Designing a minibinder for a bacterial TM1586 domain protein

The target is a bacterial putative nitroreductase TM1586 domain-containing protein, possibly just one domain of it.

Target sequence: MFRFVAASDKRKPWHELFYLNDIDTFLNKENSGSFDTPLECVRIAPSASNKQPWRIIKDKDQNAFHFYLKRTPGYENIVKDIKLQNVDIGIAMCHFELMARELGLKGDWNVNDPHIKSGGMEYIVSWT

Starting binder: MRENVLYNFISAFADSDDPKIKEILKKMKKIAERAEKNGSFSEKDKKELKELLKELAKYVKDNPELEYRFYYALGYLLQ

Predicted complex (target, then binder):
């Protein structure tokens, strides 16, 4: 039944996942530039228990996308040294990059923590 | 493009002088080469690669440049 499959399709809206410059301003498709499709690929990406813990801030001044983890308390490791929700960020990165490459968009991953208002979320990596 | 993810991960450790890390990377490279030749990762190679990543996890924990690449590779393998 298509309804059974649809239960696994519950995805957070753009305004919960994507922000402009800091967590006080929502990013919409009109403000995402050429990256609206890579961001949509992140939004619909699979995650452990469908937690969707990725949060992305588009930094207009640096022309960058900063990837953050909103960690679920108590939702920890499958194995001792491997954190499940960090793997979820890896999945988000793959979906973003593969679509960006398919579209011919330029950029690459780099650690460049902007130290901006992020509501206590964990900075992971940037695409510049 | 899947083997490209693993080659990129291996290249991130290219500067390591740790013999343990080098041995793990050598095994990962052989897996990547088999996957490239065969067009996909076999289930045996996926299992071996997951064990190698578990073994490597403790060495990347304190290095942000390596840590995000480690989780990228795992994320790629698990989808």
């Amino acid at each position: 039944m298509f309804r059974f499959v649809a239960a696994s399709d519950k995805r957070k809206p753009w305004h919960e996942l994507f922000y402009l410059n800091d967590i006080d301003t929502f990013l919409n498709k009109e403000n995402s530039g050429s990256f609206d499709t890579p961001l949509e690929c992140v939004r619909i990406a699979p995650s452990a228990s469908n937690k969707q813990p990725w949060r992305i801030i588009k930094d207009k001044d640096q022309n960058a996308f900063h990837f953050y983890l909103k960690r679920t308390p108590g939702y920890e490791n499958i194995v001792k040294d491997i954190k499940l929700q960090n793997v979820d960020i890896g999945i988000a990165m793959c979906h973003f990059e593969l679509m960006a490459r398919e579209l011919g968009l330029k950029g690459d991953w780099n650690v460049n923590d902007p130290h901006i208002k992020s509501g206590g979320m964990e900075y992971i990596v940037s695409w510049t | 493009m899947r083997e490209n993810v693993l080659y990129n991960f291996i290249s991130a450790f290219a500067d390591s002088d740790d013999p343990k890390i080098k041995e793990i990377l050598k095994k990962m490279k052989k897996i990547a080469e088999r996957a490239e030749k065969n067009g996909s990762f076999s289930e045996k190679d996926k299992k071996e690669l997951k064990e190698l990543l578990k073994e490597l996890a403790k060495y990347v924990k304190d290095n942000p440049e390596l840590e995000y690449r480690f989780y990228y590779a795992l994320g790629y393998l698990l989808q």

Every structure and outcome here is computed rather than measured.

The first mutant is I10->V, at a binder residue in helix 1 with no steady target contact. The calculation finds essentially no difference. Valine also stays off the interface, and the starting design remains the running best.

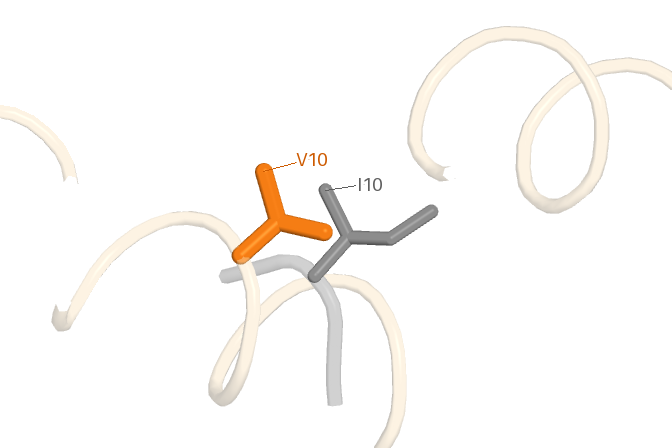
I10->V, with no target residue near enough to draw; close-ups show old side chains in gray, new ones in orange and target residues in blue. Dashes in these pictures mark polar contacts in a single prediction; only those that persist from model to model count as bonds in the text.

P64->F + L78->M changes helix 4, where P64 packs against target V111 and L78 grazes target V87. It underperforms badly in silico. No reliable bound structure emerges, so neither substitution can be singled out.

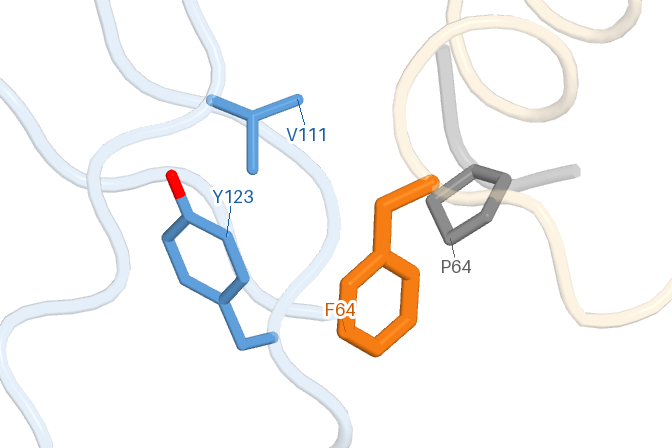
P64->F with target V111 and Y123.

D15->E + P64->N + G75->A alters a loop residue off the interface, the proline on target V111, and a glycine that brushes target V87, G90, I91 and C94. The predicted loss is large, and the binder's placement becomes uncertain. Alanine may crowd a close approach, or the proline, replaced here again, may matter.

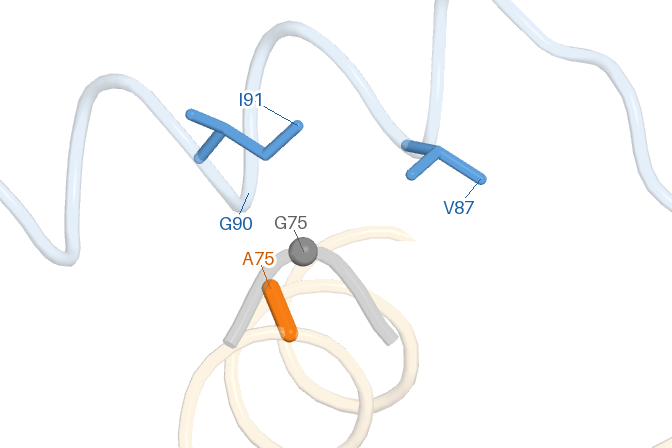
G75->A with target V87, G90 and I91.

K50->L + K54->R moves to helix 3, where K50 has no steady partner and K54 lies against target V79 and I82. This mutant is predicted to bind more tightly and becomes the running best. L50 reaches target V79, while R54 keeps the lysine's contacts, hydrogen-bonds to the backbone of target K80 despite the nearby positive charge, and forms a salt bridge with target D81. Binder E67 also pairs with target K83, though some packing elsewhere is lost. A fuller grip on this loop probably helps, with the credit shared by both substitutions.

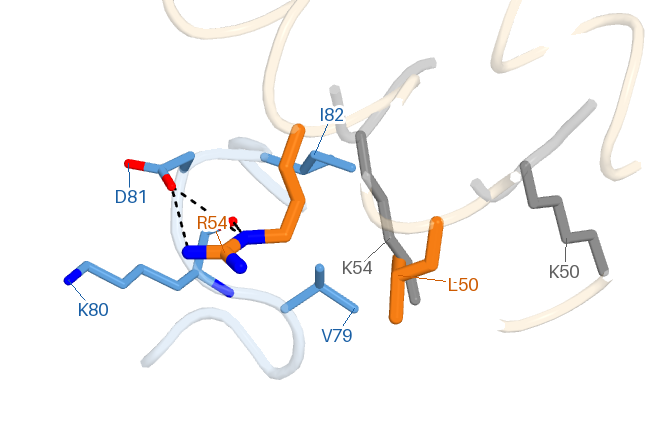
K50->L + K54->R with target V79, K80, D81 and I82.

Y71->T replaces a tyrosine that hydrogen-bonds to the backbone of target K83 and rests on K83, N86 and V87. The calculation strongly disfavors it and finds no dependable binding position. Threonine has a hydroxyl too, but is probably too short to reach that backbone or cover the same surface.

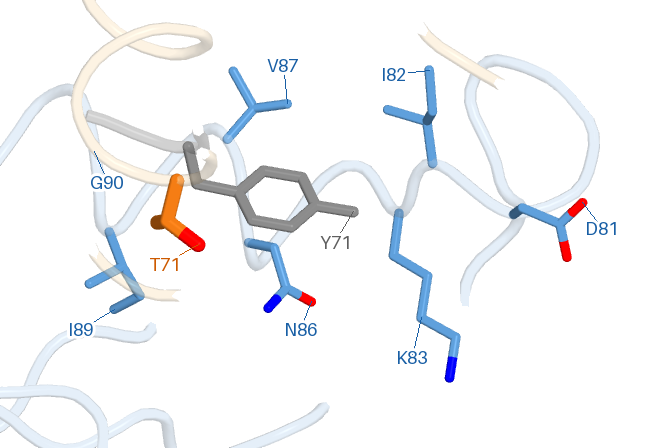
Y71->T with target residues including K83, N86 and V87.

Q79->Y changes the binder's terminal glutamine, which hydrogen-bonds to target H95. The mutant is predicted to bind far more weakly. Tyrosine still bonds to H95 and packs against both it and target P46, so the contacts leave the drop unexplained.

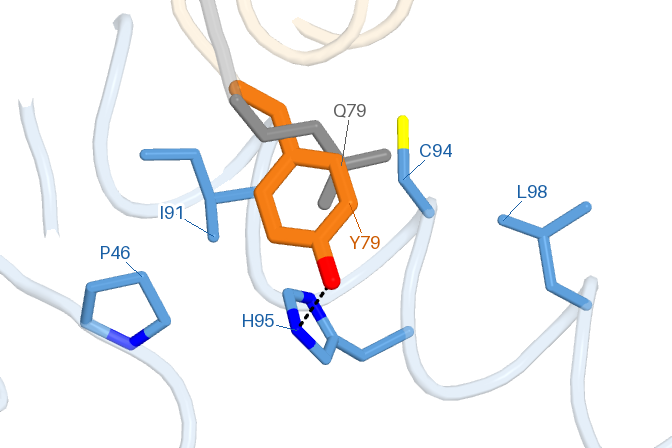
Q79->Y with target residues including P46 and H95.

R54->A + E65->Y + Q79->L replaces the arginine on the target's V79–I82 loop, a glutamate on target V111, and the glutamine bonded to target H95. A large predicted loss follows. A54 loses touch with the target, Y65 stays on V111, and L79 meets H95 without a hydrogen bond. Binder E67 and Y71 also lose their polar links to target K83. Shedding these interactions is a plausible cause, though no one substitution is isolated.

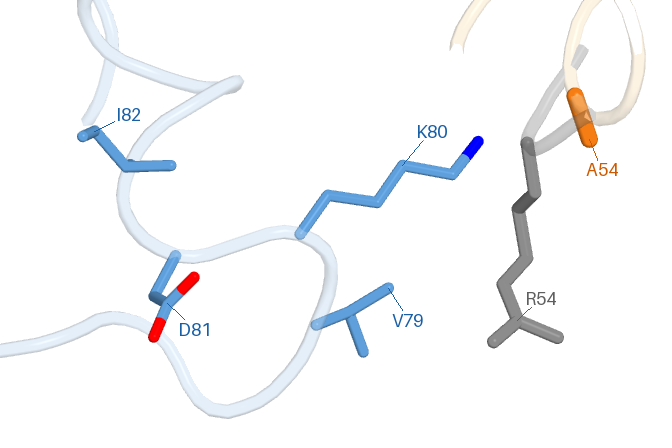
R54->A with target V79, K80, D81 and I82.

Y71->E returns to the tyrosine on target K83, N86 and V87. It falls far short of the running best in silico, with no trustworthy complex. A lysine nearby might seem to invite a negative charge, but as with threonine, the site appears to need the ring and reach of tyrosine.

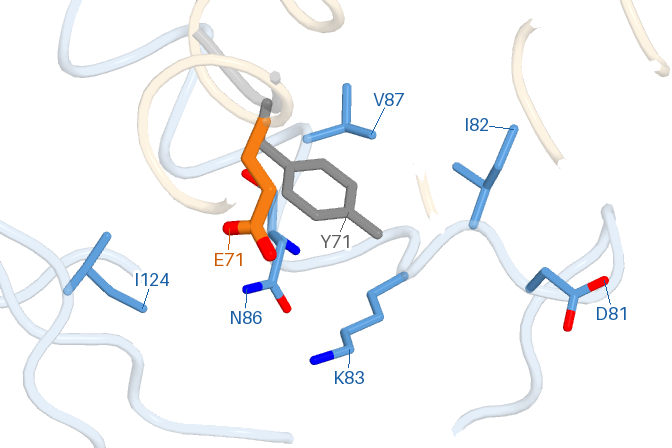
Y71->E laid onto the earlier design's pose, with target residues including K83, N86 and V87.

L53->W + Y71->W + Y72->K changes a leucine grazing target I82, that same tyrosine, and its neighbor, which packs on target M93 and C94 and hydrogen-bonds to E97. The combination is heavily disfavored by the calculation. Both tryptophans meet I82, and W71 still covers N86 and V87, but its bond to the K83 backbone is gone. K72 gains a salt bridge with E97, while binder L50 and R54 slip off target V79. An aromatic ring alone may not suffice at 71, although the other substitutions cloud the comparison.

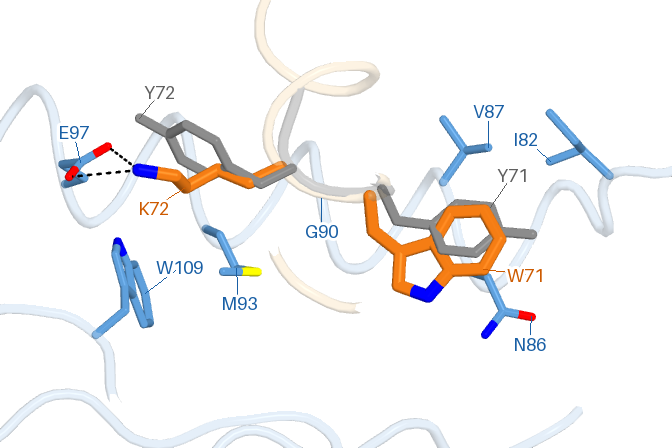
Y71->W + Y72->K with target residues including I82, N86, V87, M93 and E97.

L53->E + A57->S + Y71->T makes two residues at the fringe of the target's D81–I82 stretch more polar and swaps the tyrosine bonded to target K83. Predicted binding is much weaker, and the model cannot place the binder with confidence. Y71->T does this by itself, so little is learned about the other two.

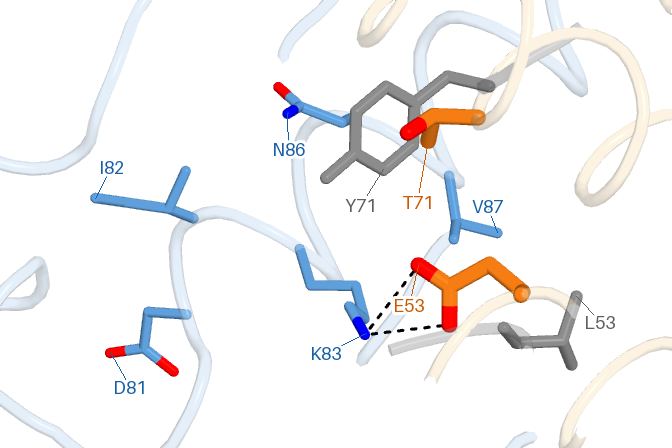
L53->E + Y71->T with target D81, I82, K83, N86 and V87.

Y76->V shrinks a helix 4 residue that packs against target C94. It outperforms the running best in silico and takes its place. Valine keeps the C94 contact, and binder Y72 now reaches target W109. A compact hydrophobic side chain may let the helix settle more comfortably.

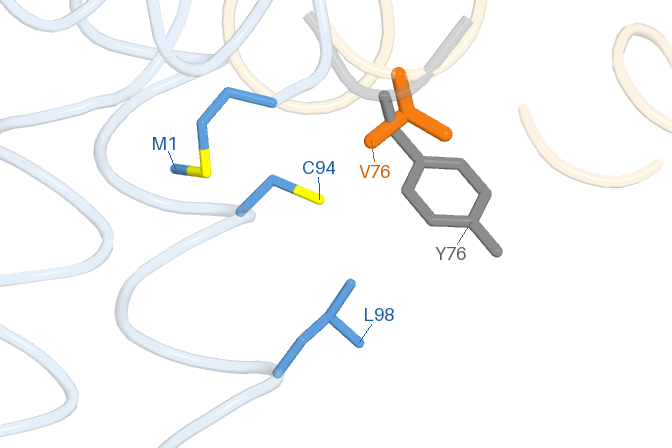
Y76->V with target M1, C94 and L98.

R54->K + V76->S changes the arginine on the target's V79–I82 loop and the new valine on target C94. The result is a predicted loss. K54 holds only V79, S76 hardly reaches C94, and binder L50, Y72 and L74 shed some packing, though L78 finds target I91. Lysine's charge may be no substitute for arginine's broader hydrogen-bonding group, and serine may offer too little nonpolar surface; either could be responsible.

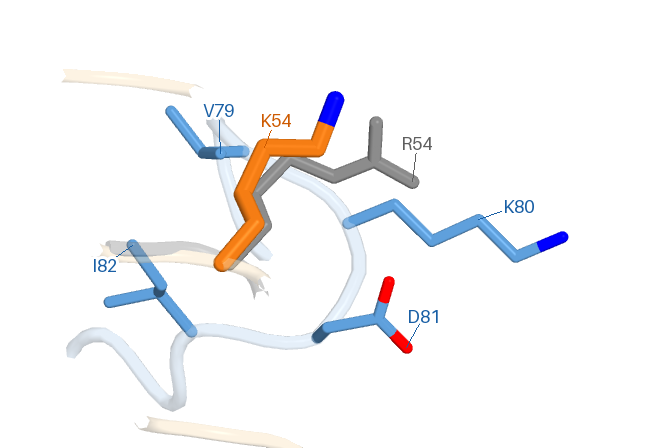
R54->K with target V79, K80, D81 and I82.

E65->I puts a hydrophobic residue in place of the glutamate against target V111. The mutant underperforms by a wide margin in silico, leaving no credible bound arrangement. The contacts offer no explanation, but isoleucine's branching close to the backbone may sit poorly near the start of this helix.

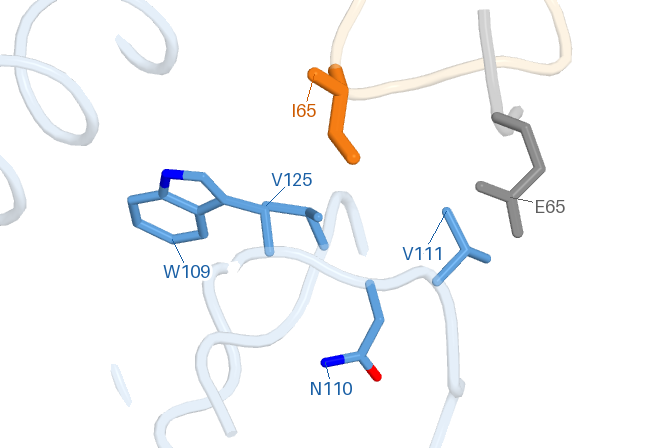
E65->I laid onto the earlier design's pose, with target W109, N110, V111 and V125.

L25->I + L53->F + Y68->M changes a helix 2 residue off the interface, the leucine grazing target I82, and a tyrosine on target M93, W109, V111 and V125. The calculation favors this mutant, making it the running best. I25 stays clear of the target, F53 only skims I82, and M68 keeps the tyrosine's partners except W109. Binder A57, F70 and L78 pick up target D81, I82 and F2 respectively, while P64 leaves V111 and Y72 leaves W109. Flexible methionine may fit this hydrophobic patch better, but the gain belongs to the trio.

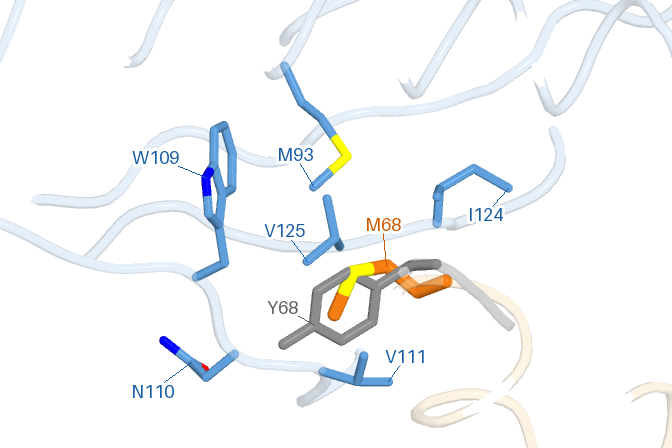
Y68->M with target residues including M93, W109, V111 and V125.

V5->H + I10->V + R69->K changes three binder residues without steady target contacts. It is predicted to bind more weakly. The replacements make no lasting contacts either, so any effect is probably indirect, perhaps through the binder's own fold.

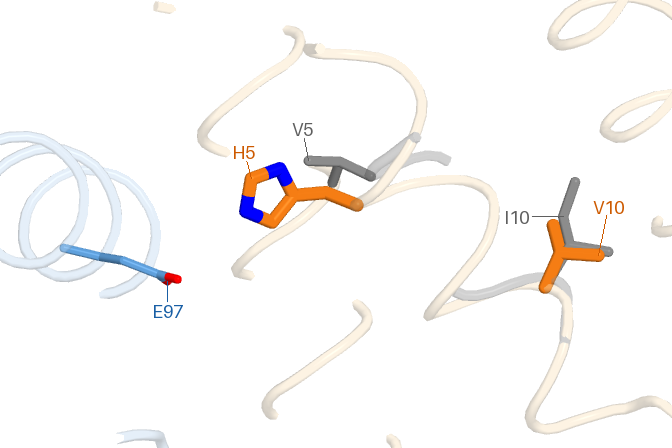
V5->H + I10->V with target E97.

K29->R swaps a helix 2 lysine that has no regular target partner. The prediction is about level with the running best, which stays. Arginine keeps the charge and likewise remains off the interface.

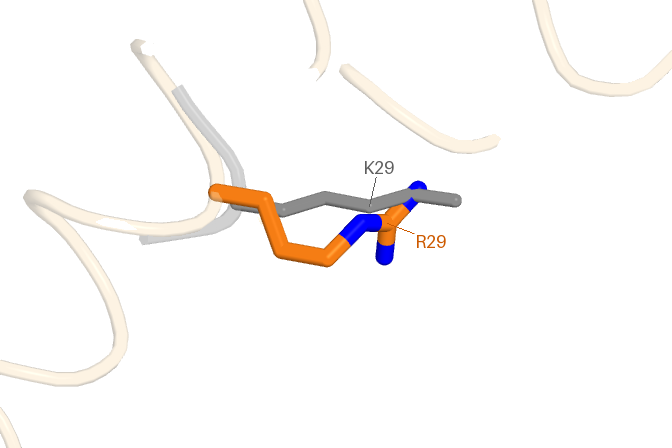
K29->R, with no target residue near enough to draw.

F9->M changes a helix 1 residue that also lacks steady target contact. The outcome is a tie in silico, and it is not carried forward. M9 stays off the target, and shifts elsewhere seem to cancel: binder R69 and Y72 gain contacts with target W109, while R54 loses its bond to the backbone of target K80.

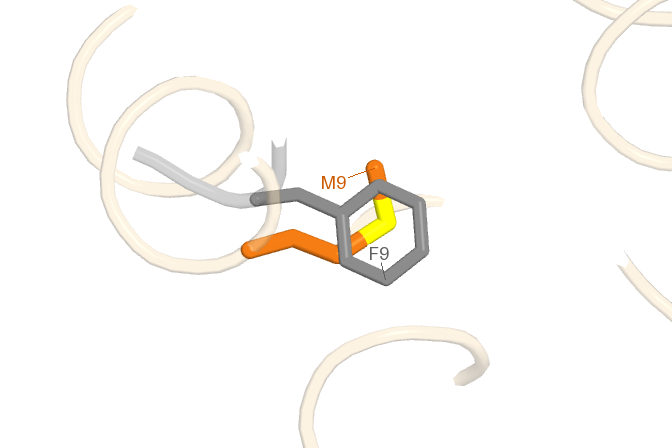
F9->M, with no target residue near enough to draw.

The overall best carries L25->I + K50->L + L53->F + K54->R + Y68->M + Y76->V. Its interface is confidently modelled, and it is predicted to bind far more tightly than the start.

Final binder: MRENVLYNFISAFADSDDPKIKEIIKKMKKIAERAEKNGSFSEKDKKELLELFRELAKYVKDNPELEMRFYYALGVLLQ

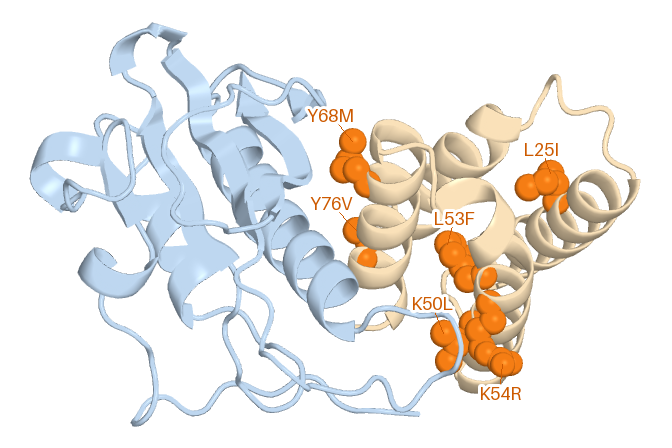
The final complex, with the target in pale blue, the binder in pale orange and side chains that differ from the start as orange spheres.

The predictions favor a binder that lays helix 4 across the target's hydrophobic surface while helix 3 holds the loop around K80. The clearest preference is for tyrosine at binder position 71, covering target N86 and V87 and bonding to the K83 backbone. Along that loop, the favored design has R54 bonded to the target's K80 backbone, E67 paired with target K83, and F70 and L74 against target I82. Binder L50 and L78 both end up on target F2.

Elsewhere, the calculations favor compact, nonpolar valine at 76 against target C94, and accommodate methionine at 68 on target M93, V111 and V125. They favor keeping binder E65 on target V111 and Q79 bonded to target H95, and the best design retains Y72 bonded to target E97. They argue against short or acidic residues at 71, isoleucine at 65 and tyrosine at 79. Replacing P64, G75 or R54 with the residues tried also looks risky, though those losses all come in combinations.